# Tuning a minibinder against a Fusobacterium 8-oxo-dGTP diphosphatase

The starting design is a 79-residue minibinder that lays two helices against an 8-oxo-dGTP diphosphatase from Fusobacterium.

Target sequence: MKKHLQVVGAMLVNKEGRILSTLRPLGKKLGNYWEFPGGKVEPGETKEEAVVREILEELDCHIEVEKEVGENTLDYGDVIITLTVFQCRMKDEVTVKEHDAFVWIKPENLLSLVWAPVDIPILEKIVEEKKGE

Starting binder sequence: GPEELFIRHLDSIRRLLKAKDLSEAKVIFAALMKMAKKYPHLGKKYSKDVKEIIKSLRDEGVDLSDIGPEDILEYVLNQ

Structure prediction before any mutation:
């Protein structure tokens, strides 16, 4: 009865080492939370296919999926979300078309944004791994 | 709810200002003003905090003219 959605997100890193975060529109569920760009996995897609499709749709950017950086499952009460985030290489410049705002944020400042709850454990892993570099 | 989110965005801007990440702080401030437009009672309730942030951004040399006139909060709350 409760839906369990598979969702994907892209970690996109620019030449300055900054990571793209996008703001959910105020009219949508979890409006004004920051998130990795991405969306739902559709029937018949792999997670990698879904993230490539979503980034092209949202950002007009072809990407190559490099590796999975994290996955988290959270029960929001009315829906269970599993978010898988991939590190991706950008093949084009990004044009943000569908979000109220976006920011290229320094990795050390990732946790200064108000992220959607399902994203937070993945961000913590990214921040911790960056410290080890 | 909306009030908790408003407070968290205030805190986000303060952390970015402290770190001197001014362009990021401006982007988050613009998002906060959209929230204040949608929820004017929160803009009013936290008006002191918002005005302090505006002053801090301007003291750091951030141009806010693309967000609103000199009295940004009053402008936003009257929309």
């Amino acid at each position: 009865m409760k839906k369990h959605l598979q969702v994907v997100g892209a970690m996109l890193v620019n030449k300055e080492g900054r990571i793209l975060s996008t703001l959910r529109p105020l009219g949508k569920k979890l409006g004004n939370y920051w998130e990795f760009p991405g969306g739902k996995v559709e029937p018949g897609e792999t997670k990698e296919e879904a993230v490539v499709r979503e980034i092209l749709e949202e950002l007009d950017c072809h990407i190559e999926v490099e590796k999975e950086v994290g996955e988290n499952t959270l029960d929001y009460g009315d829906v269970i979300i599993t978010l898988t985030v991939f590190q991706c290489r950008m093949k084009d410049e990004v044009t943000v078309k569908e979000h109220d705002a976006f920011v290229w944020i320094k990795p050390e400042n990732l946790l200064s944004l108000v992220w959607a709850p399902v994203d937070i454990p993945i961000l913590e892993k990214i921040v911790e791994e960056k410290k080890g570099e | 709810g909306p009030e908790e989110l408003f407070i968290r965005h205030l805190d986000s801007i303060r952390r970015l200002l402290k770190a001197k990440d001014l362009s990021e702080a401006k982007v988050i401030f613009a998002a906060l003003m959209k929230m204040a437009k949608k929820y004017p009672h929160l803009g009013k309730k936290y008006s002191k905090d918002v005005k302090e942030i505006i002053k801090s951004l301007r003291d750091e040399g951030v141009d806010l003219s693309d967000i609103g006139p000199e009295d940004i909060l009053e402008y936003v709350l009257n929309q």

The binder's first helix runs past target Asn32, Tyr33, Ser112 and Val114. Its second helix covers target Trp34, Val103 and Ile105 and reaches to Leu26. Between them, binder Asp21 sits in a loop facing target Lys106 and Asn109.

Every structure here, and every gain, loss or tie in binding, is a computational estimate rather than a measurement. Each candidate adds mutations to the current lead, the best binder so far, and is compared with it.

## 1. E24L and I28L

The sequence containing E24L and I28L is predicted to bind the target far more loosely. In the binder's second helix, Glu24 forms a salt bridge with target Arg18, while Ile28 rests against target Trp34 and Leu113. The double mutant cannot be placed reliably, and neither mutation can be blamed alone.

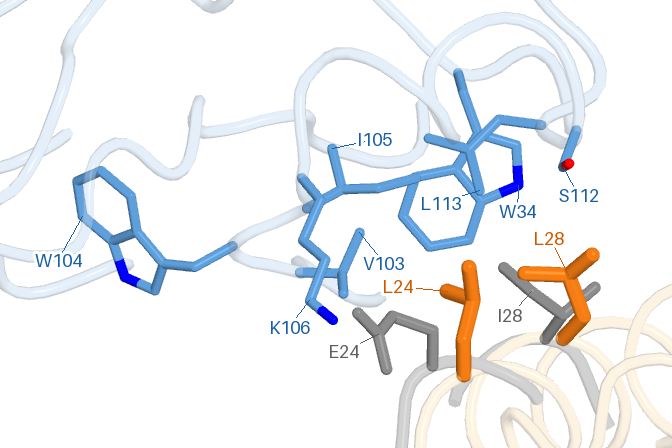
E24L and I28L near target Trp34, Val103 and Leu113, with old side chains gray, new ones orange and target residues blue. The close-ups each come from a single predicted structure, whose polar contacts are dashed; the description keeps to bonds found in a majority of the models.

## 2. A30R

With A30R, predicted binding is essentially unaffected. Neither alanine nor arginine makes a lasting target contact from this spot on the second helix, which probably explains the tie. The starting design remains the current lead.

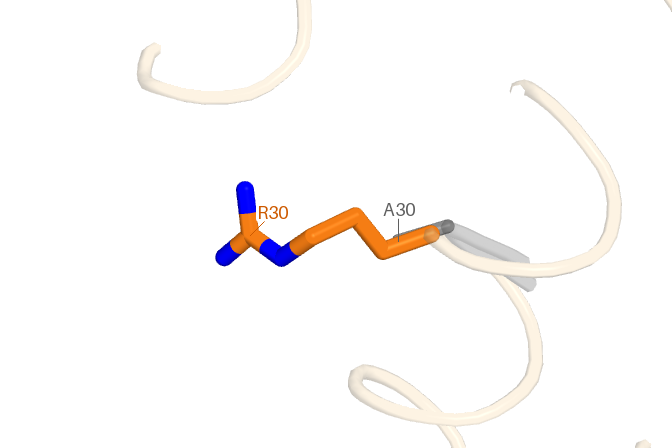
A30R, with no target residue close enough to draw.

## 3. L5S and S12F

L5S and S12F leave the binder's modelled hold looser. Both lie in the first helix. Ser5 gives up the leucine's packing against target Asn32 and Tyr33. Phe12 spreads over target Ile105, Asn109, Ser112 and Leu113, but lacks the serine's hydrogen bond to the Ser112 backbone. Nearby hydrogen bonds also rearrange, so the cost could come from either mutation.

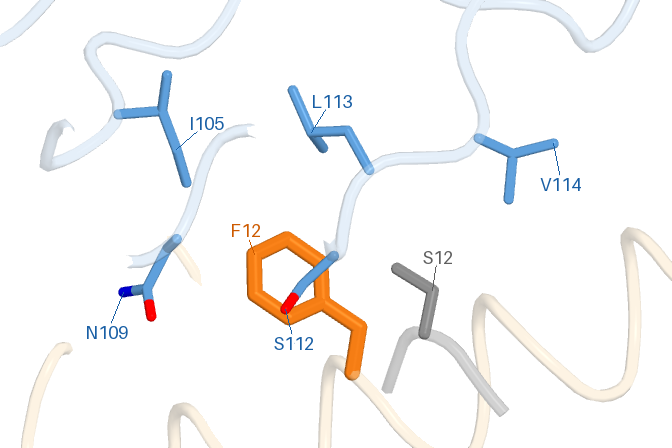
S12F beside target Ile105, Asn109, Ser112 and Leu113.

## 4. I28N

The computed binding call for I28N is a gain. Isoleucine offers only nonpolar contact with target Trp34 and Leu113. Asparagine still lies against Trp34 and also hydrogen-bonds to it. A tryptophan ring carries an NH group, so a compact polar partner plausibly suits it. Binder Val27 and Met35 also pick up contacts with target Val103 and Leu26, respectively. I28N is carried forward.

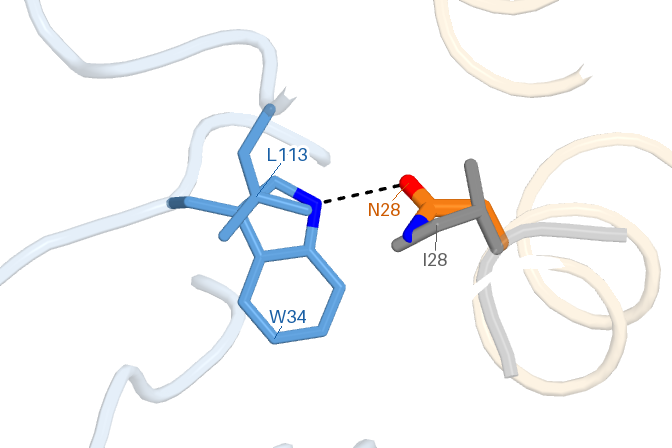
I28N beside target Trp34 and Leu113.

## 5. L5M

With L5M, predicted binding goes down sharply. In the current lead, Leu5 leans on target Tyr33; methionine keeps that contact and adds Asn32 and Val114. The contacts do not explain the loss, a reminder that touching more residues need not help.

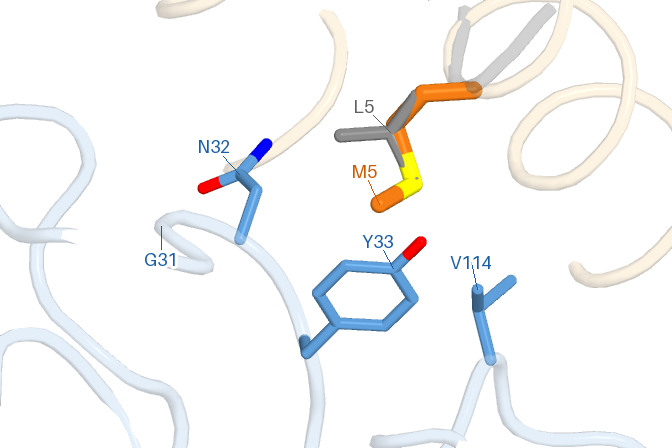
L5M beside target Asn32, Tyr33 and Val114.

## 6. R8P

Expected affinity after R8P stands far below that of the current lead. Binder Arg8 lies against target Val114, whereas the proline variant has no dependable pose. Proline lacks the backbone NH that a helix relies on, so it may distort the first helix.

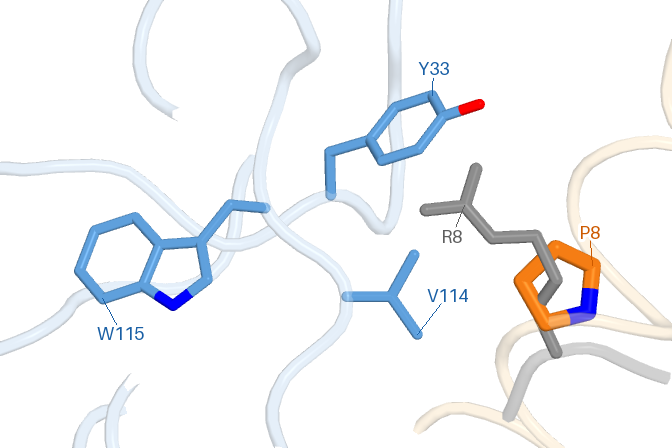
R8P near target Tyr33, Val114 and Trp115.

## 7. R15I and K38I

The sequence containing R15I and K38I is predicted to bind much more loosely. The isoleucines preserve packing with target Ser112 and Leu26, respectively, but the hydrogen bond from binder Arg15 to the Ser112 backbone disappears. That bond may matter, although the pair also removes two positive charges and the effects cannot be separated.

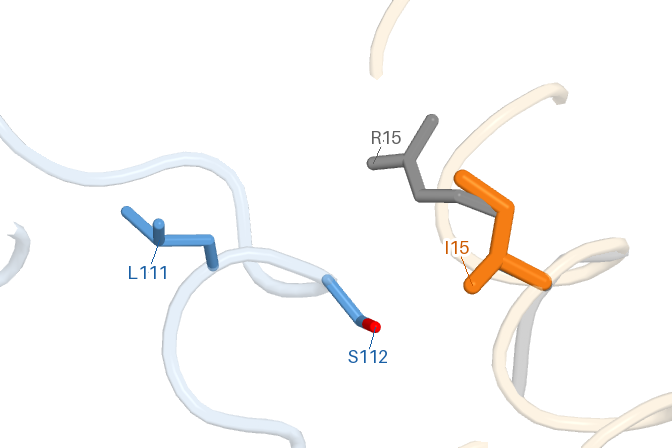
R15I beside target Leu111 and Ser112.

## 8. R15T and N28H

With R15T and N28H, computed binding suffers badly. Both replace hydrogen-bonding residues: Arg15 reaches the backbone of target Ser112, and Asn28 pairs with target Trp34. The candidate's placement is too uncertain to show whether either replacement can do the same job.

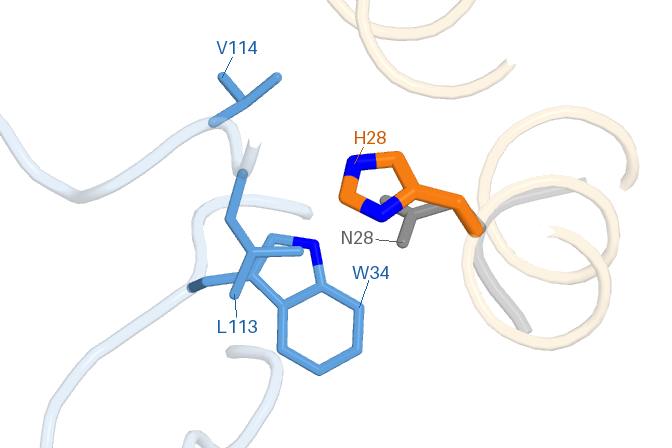
N28H near target Trp34, Leu113 and Val114.

## 9. H9I

H9I leaves the predicted hold on the target far looser. From the first helix, His9 hydrogen-bonds to the backbone of target Asn32 and touches Val114. No trustworthy pose emerges for the mutant, but an isoleucine side chain cannot make that bond, a likely source of the loss.

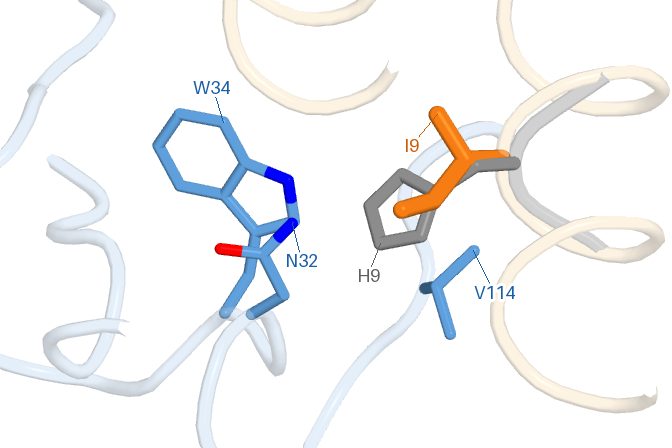
H9I laid onto the earlier design's pose, near target Asn32, Trp34 and Val114.

## 10. L5F

The computed call for L5F is a large loss. The leucine that meets target Tyr33 becomes a rigid ring, and the binder no longer docks convincingly. Since the methionine and serine candidates also fare worse, this site may prefer leucine's particular shape.

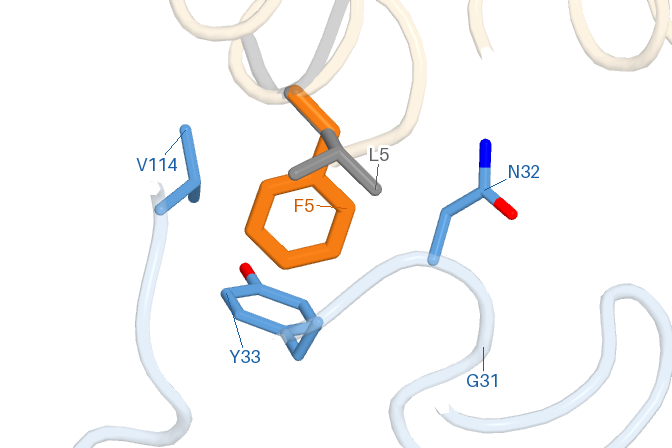
L5F laid onto the earlier design's pose, near target Asn32, Tyr33 and Val114.

## 11. V27M

Modelled binding drops steeply with V27M. On the second helix, Val27 nestles against target Trp34 and Val103. Methionine only grazes Trp34, Ala101 and Phe102, and binder Met35 loses contact with target Leu26. A short, branched side chain may let this helix sit closer.

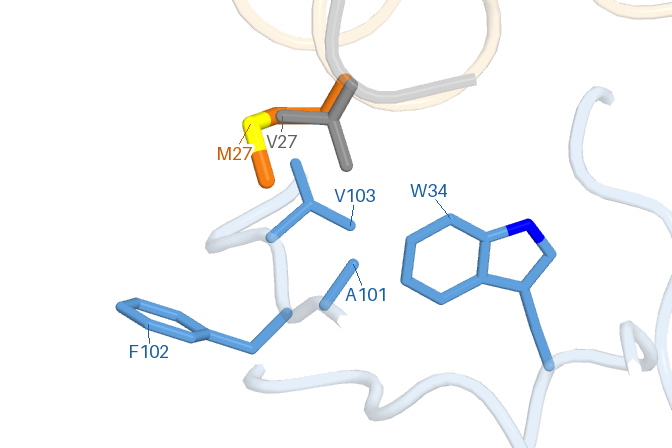
V27M beside target Trp34, Ala101, Phe102 and Val103.

## 12. S12A

Predicted affinity after S12A stands far below the current lead's. Removing the serine hydroxyl removes its hydrogen bond to the backbone of target Ser112, and alanine merely brushes Ser112 and Val114. Binder Met35 again leaves target Leu26. This single mutation suggests that the hydroxyl, also missing in S12F, is important.

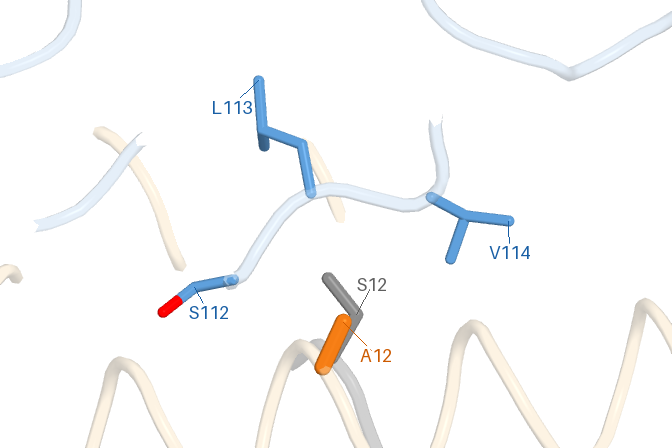
S12A beside target Ser112, Leu113 and Val114.

## 13. E24W

The sequence containing E24W is expected to bind far more loosely. Binder Glu24 pairs with target Arg18 and lies against Val103, while the tryptophan variant cannot be positioned with confidence. Its double ring may be too bulky for this patch of target strands.

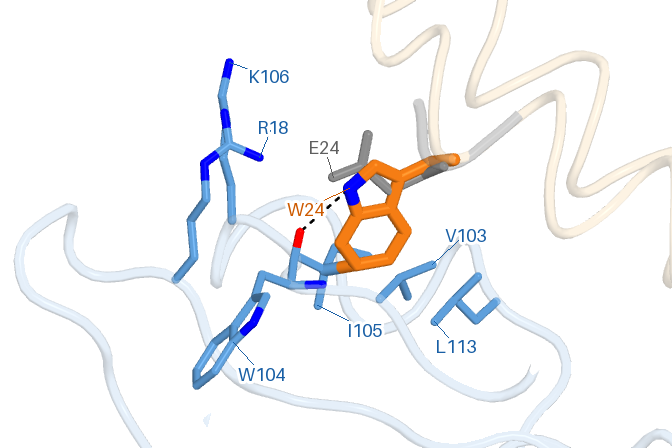
E24W near target Arg18, Val103 and Ile105.

## 14. K34L

With K34L, predicted binding suffers heavily. Lys34, on the second helix, only skims target Leu26 and Asp100, and leucine skims Leu26 alone. Binder Met35 also loses its Leu26 contact, but these small shifts hardly explain so large a drop.

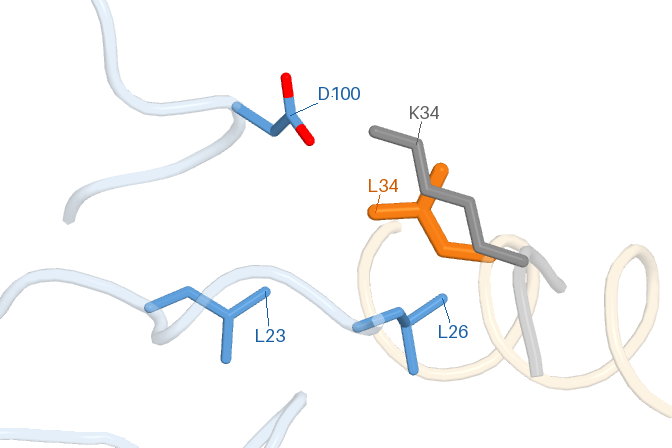
K34L near target Leu23, Leu26 and Asp100.

## 15. D21E and K34M

D21E and K34M leave the modelled hold tighter. In the binder's loop, Asp21 forms a salt bridge with target Lys106 and a hydrogen bond with Asn109. Glutamate, one carbon longer, keeps both and adds a salt bridge to target Arg18. Met34 makes only glancing contact with target Leu26. The longer acid is the more visible explanation, but neither mutation is tested alone. Both are carried forward.

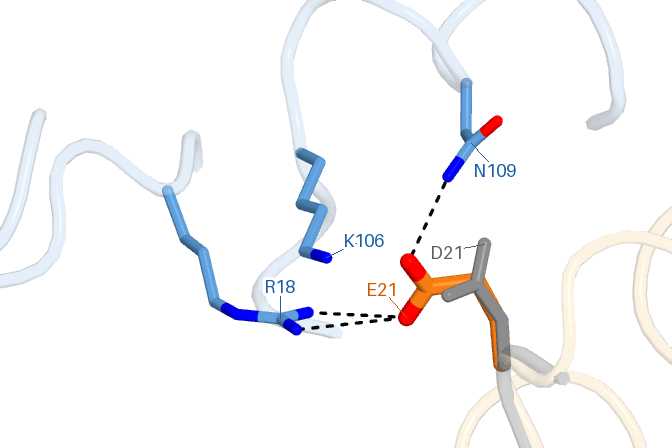
D21E beside target Arg18, Lys106 and Asn109.

## 16. R15Y and A31Y

The computed call for R15Y with A31Y is a large loss. Binder Arg15 bonds to the backbone of target Ser112, and the backbone of binder Ala31 bonds to target Asn32. Tyrosine might disrupt the first site or crowd the second; with no credible pose, the cause stays open.

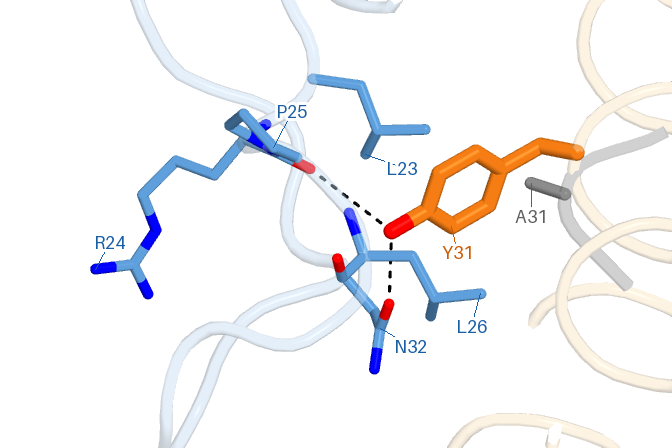
A31Y near target Leu23, Leu26 and Asn32.

## 17. V27W

Predicted binding falls sharply with V27W. Despite its size, the new tryptophan keeps only the valine's contact with target Val103 and loses target Trp34. As with methionine, a larger side chain seems to fit this site less well.

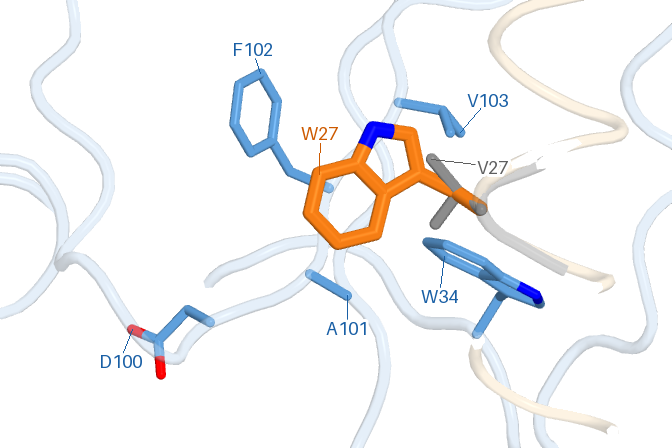
V27W beside target Trp34, Ala101 and Val103.

## 18. E24V

Expected affinity after E24V stands above that of the current lead. Valine gives up the salt bridge to target Arg18 but stays against Val103 and Ile105, nonpolar neighbors that plausibly prefer it to an acid. Binder Glu21 still pairs with Arg18, perhaps making a second acid dispensable, and swaps its salt bridge with target Lys106 for a hydrogen bond to that residue's backbone. E24V is carried forward.

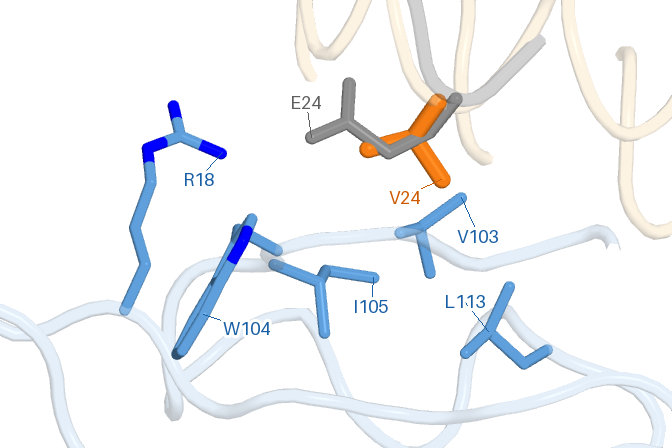
E24V beside target Arg18, Val103 and Ile105.

## 19. N28F

The sequence containing N28F is predicted to bind more loosely. Phenylalanine contacts target Trp34, Leu113 and Val114, but forfeits the asparagine's hydrogen bond to Trp34. Binder His9 gains a bond to Trp34, while binder Met35 loses target Leu26. Broader packing apparently does not make up for the asparagine's compact, polar fit.

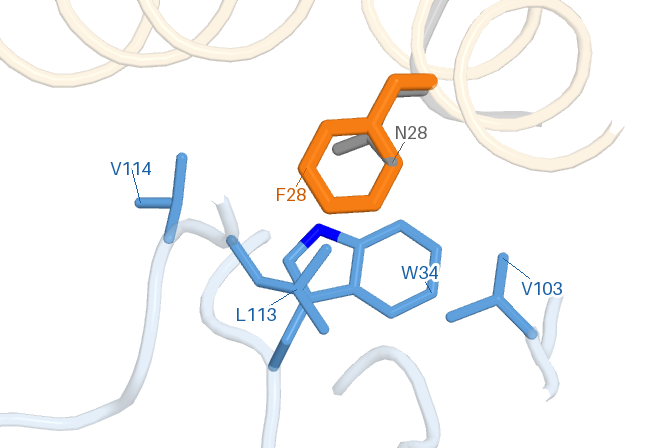
N28F beside target Trp34, Leu113 and Val114.

## The final design

The best design is candidate 18, which carries D21E, E24V, I28N and K34M. It is predicted to bind far better than the starting design, and its interface is modelled with confidence.

Final binder sequence: GPEELFIRHLDSIRRLLKAKELSVAKVNFAALMMMAKKYPHLGKKYSKDVKEIIKSLRDEGVDLSDIGPEDILEYVLNQ

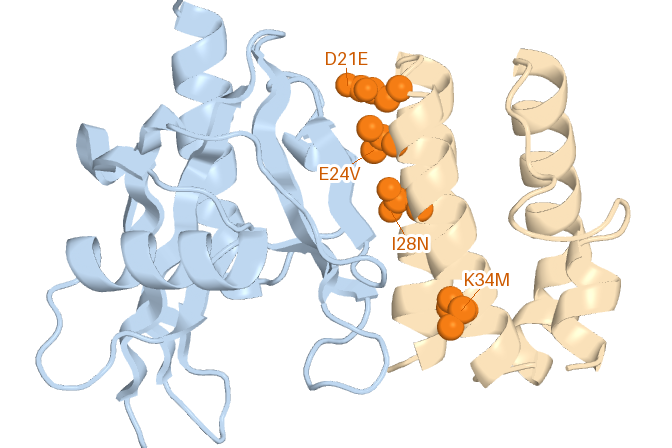
The whole final complex, with the target pale blue, the binder pale orange and side chains that differ from the start as orange spheres.

## What this target wants from a binder

Along the first helix, the predictions favor side chains that hydrogen-bond to the target's backbone: His9 to target Asn32, and Ser12 to target Ser112. Binder Arg15 makes a similar bond, though it is only mutated in pairs. Leu5 and Arg8 supply packing against target Tyr33 and Val114, respectively.

In the loop, they favor Glu21, an acid long enough to reach target Arg18 as well as Lys106 and Asn109, although its benefit is seen only together with Met34.

Along the second helix, they favor compact residues: Val24 against target Val103 and Ile105, Val27 against target Trp34 and Val103, and Asn28 as a polar partner for Trp34. Binder Ala31, Met35 and Lys38 complete the interface around target Asn32 and Leu26, while position 30 tolerates arginine.

The predictions argue against proline at binder position 8, nonpolar replacements at 9 and 12, methionine or phenylalanine at 5, leucine at 34, and bulky side chains at 24, 27 and 28. On this surface, they favor close fit and well-placed hydrogen bonds over added hydrophobic bulk.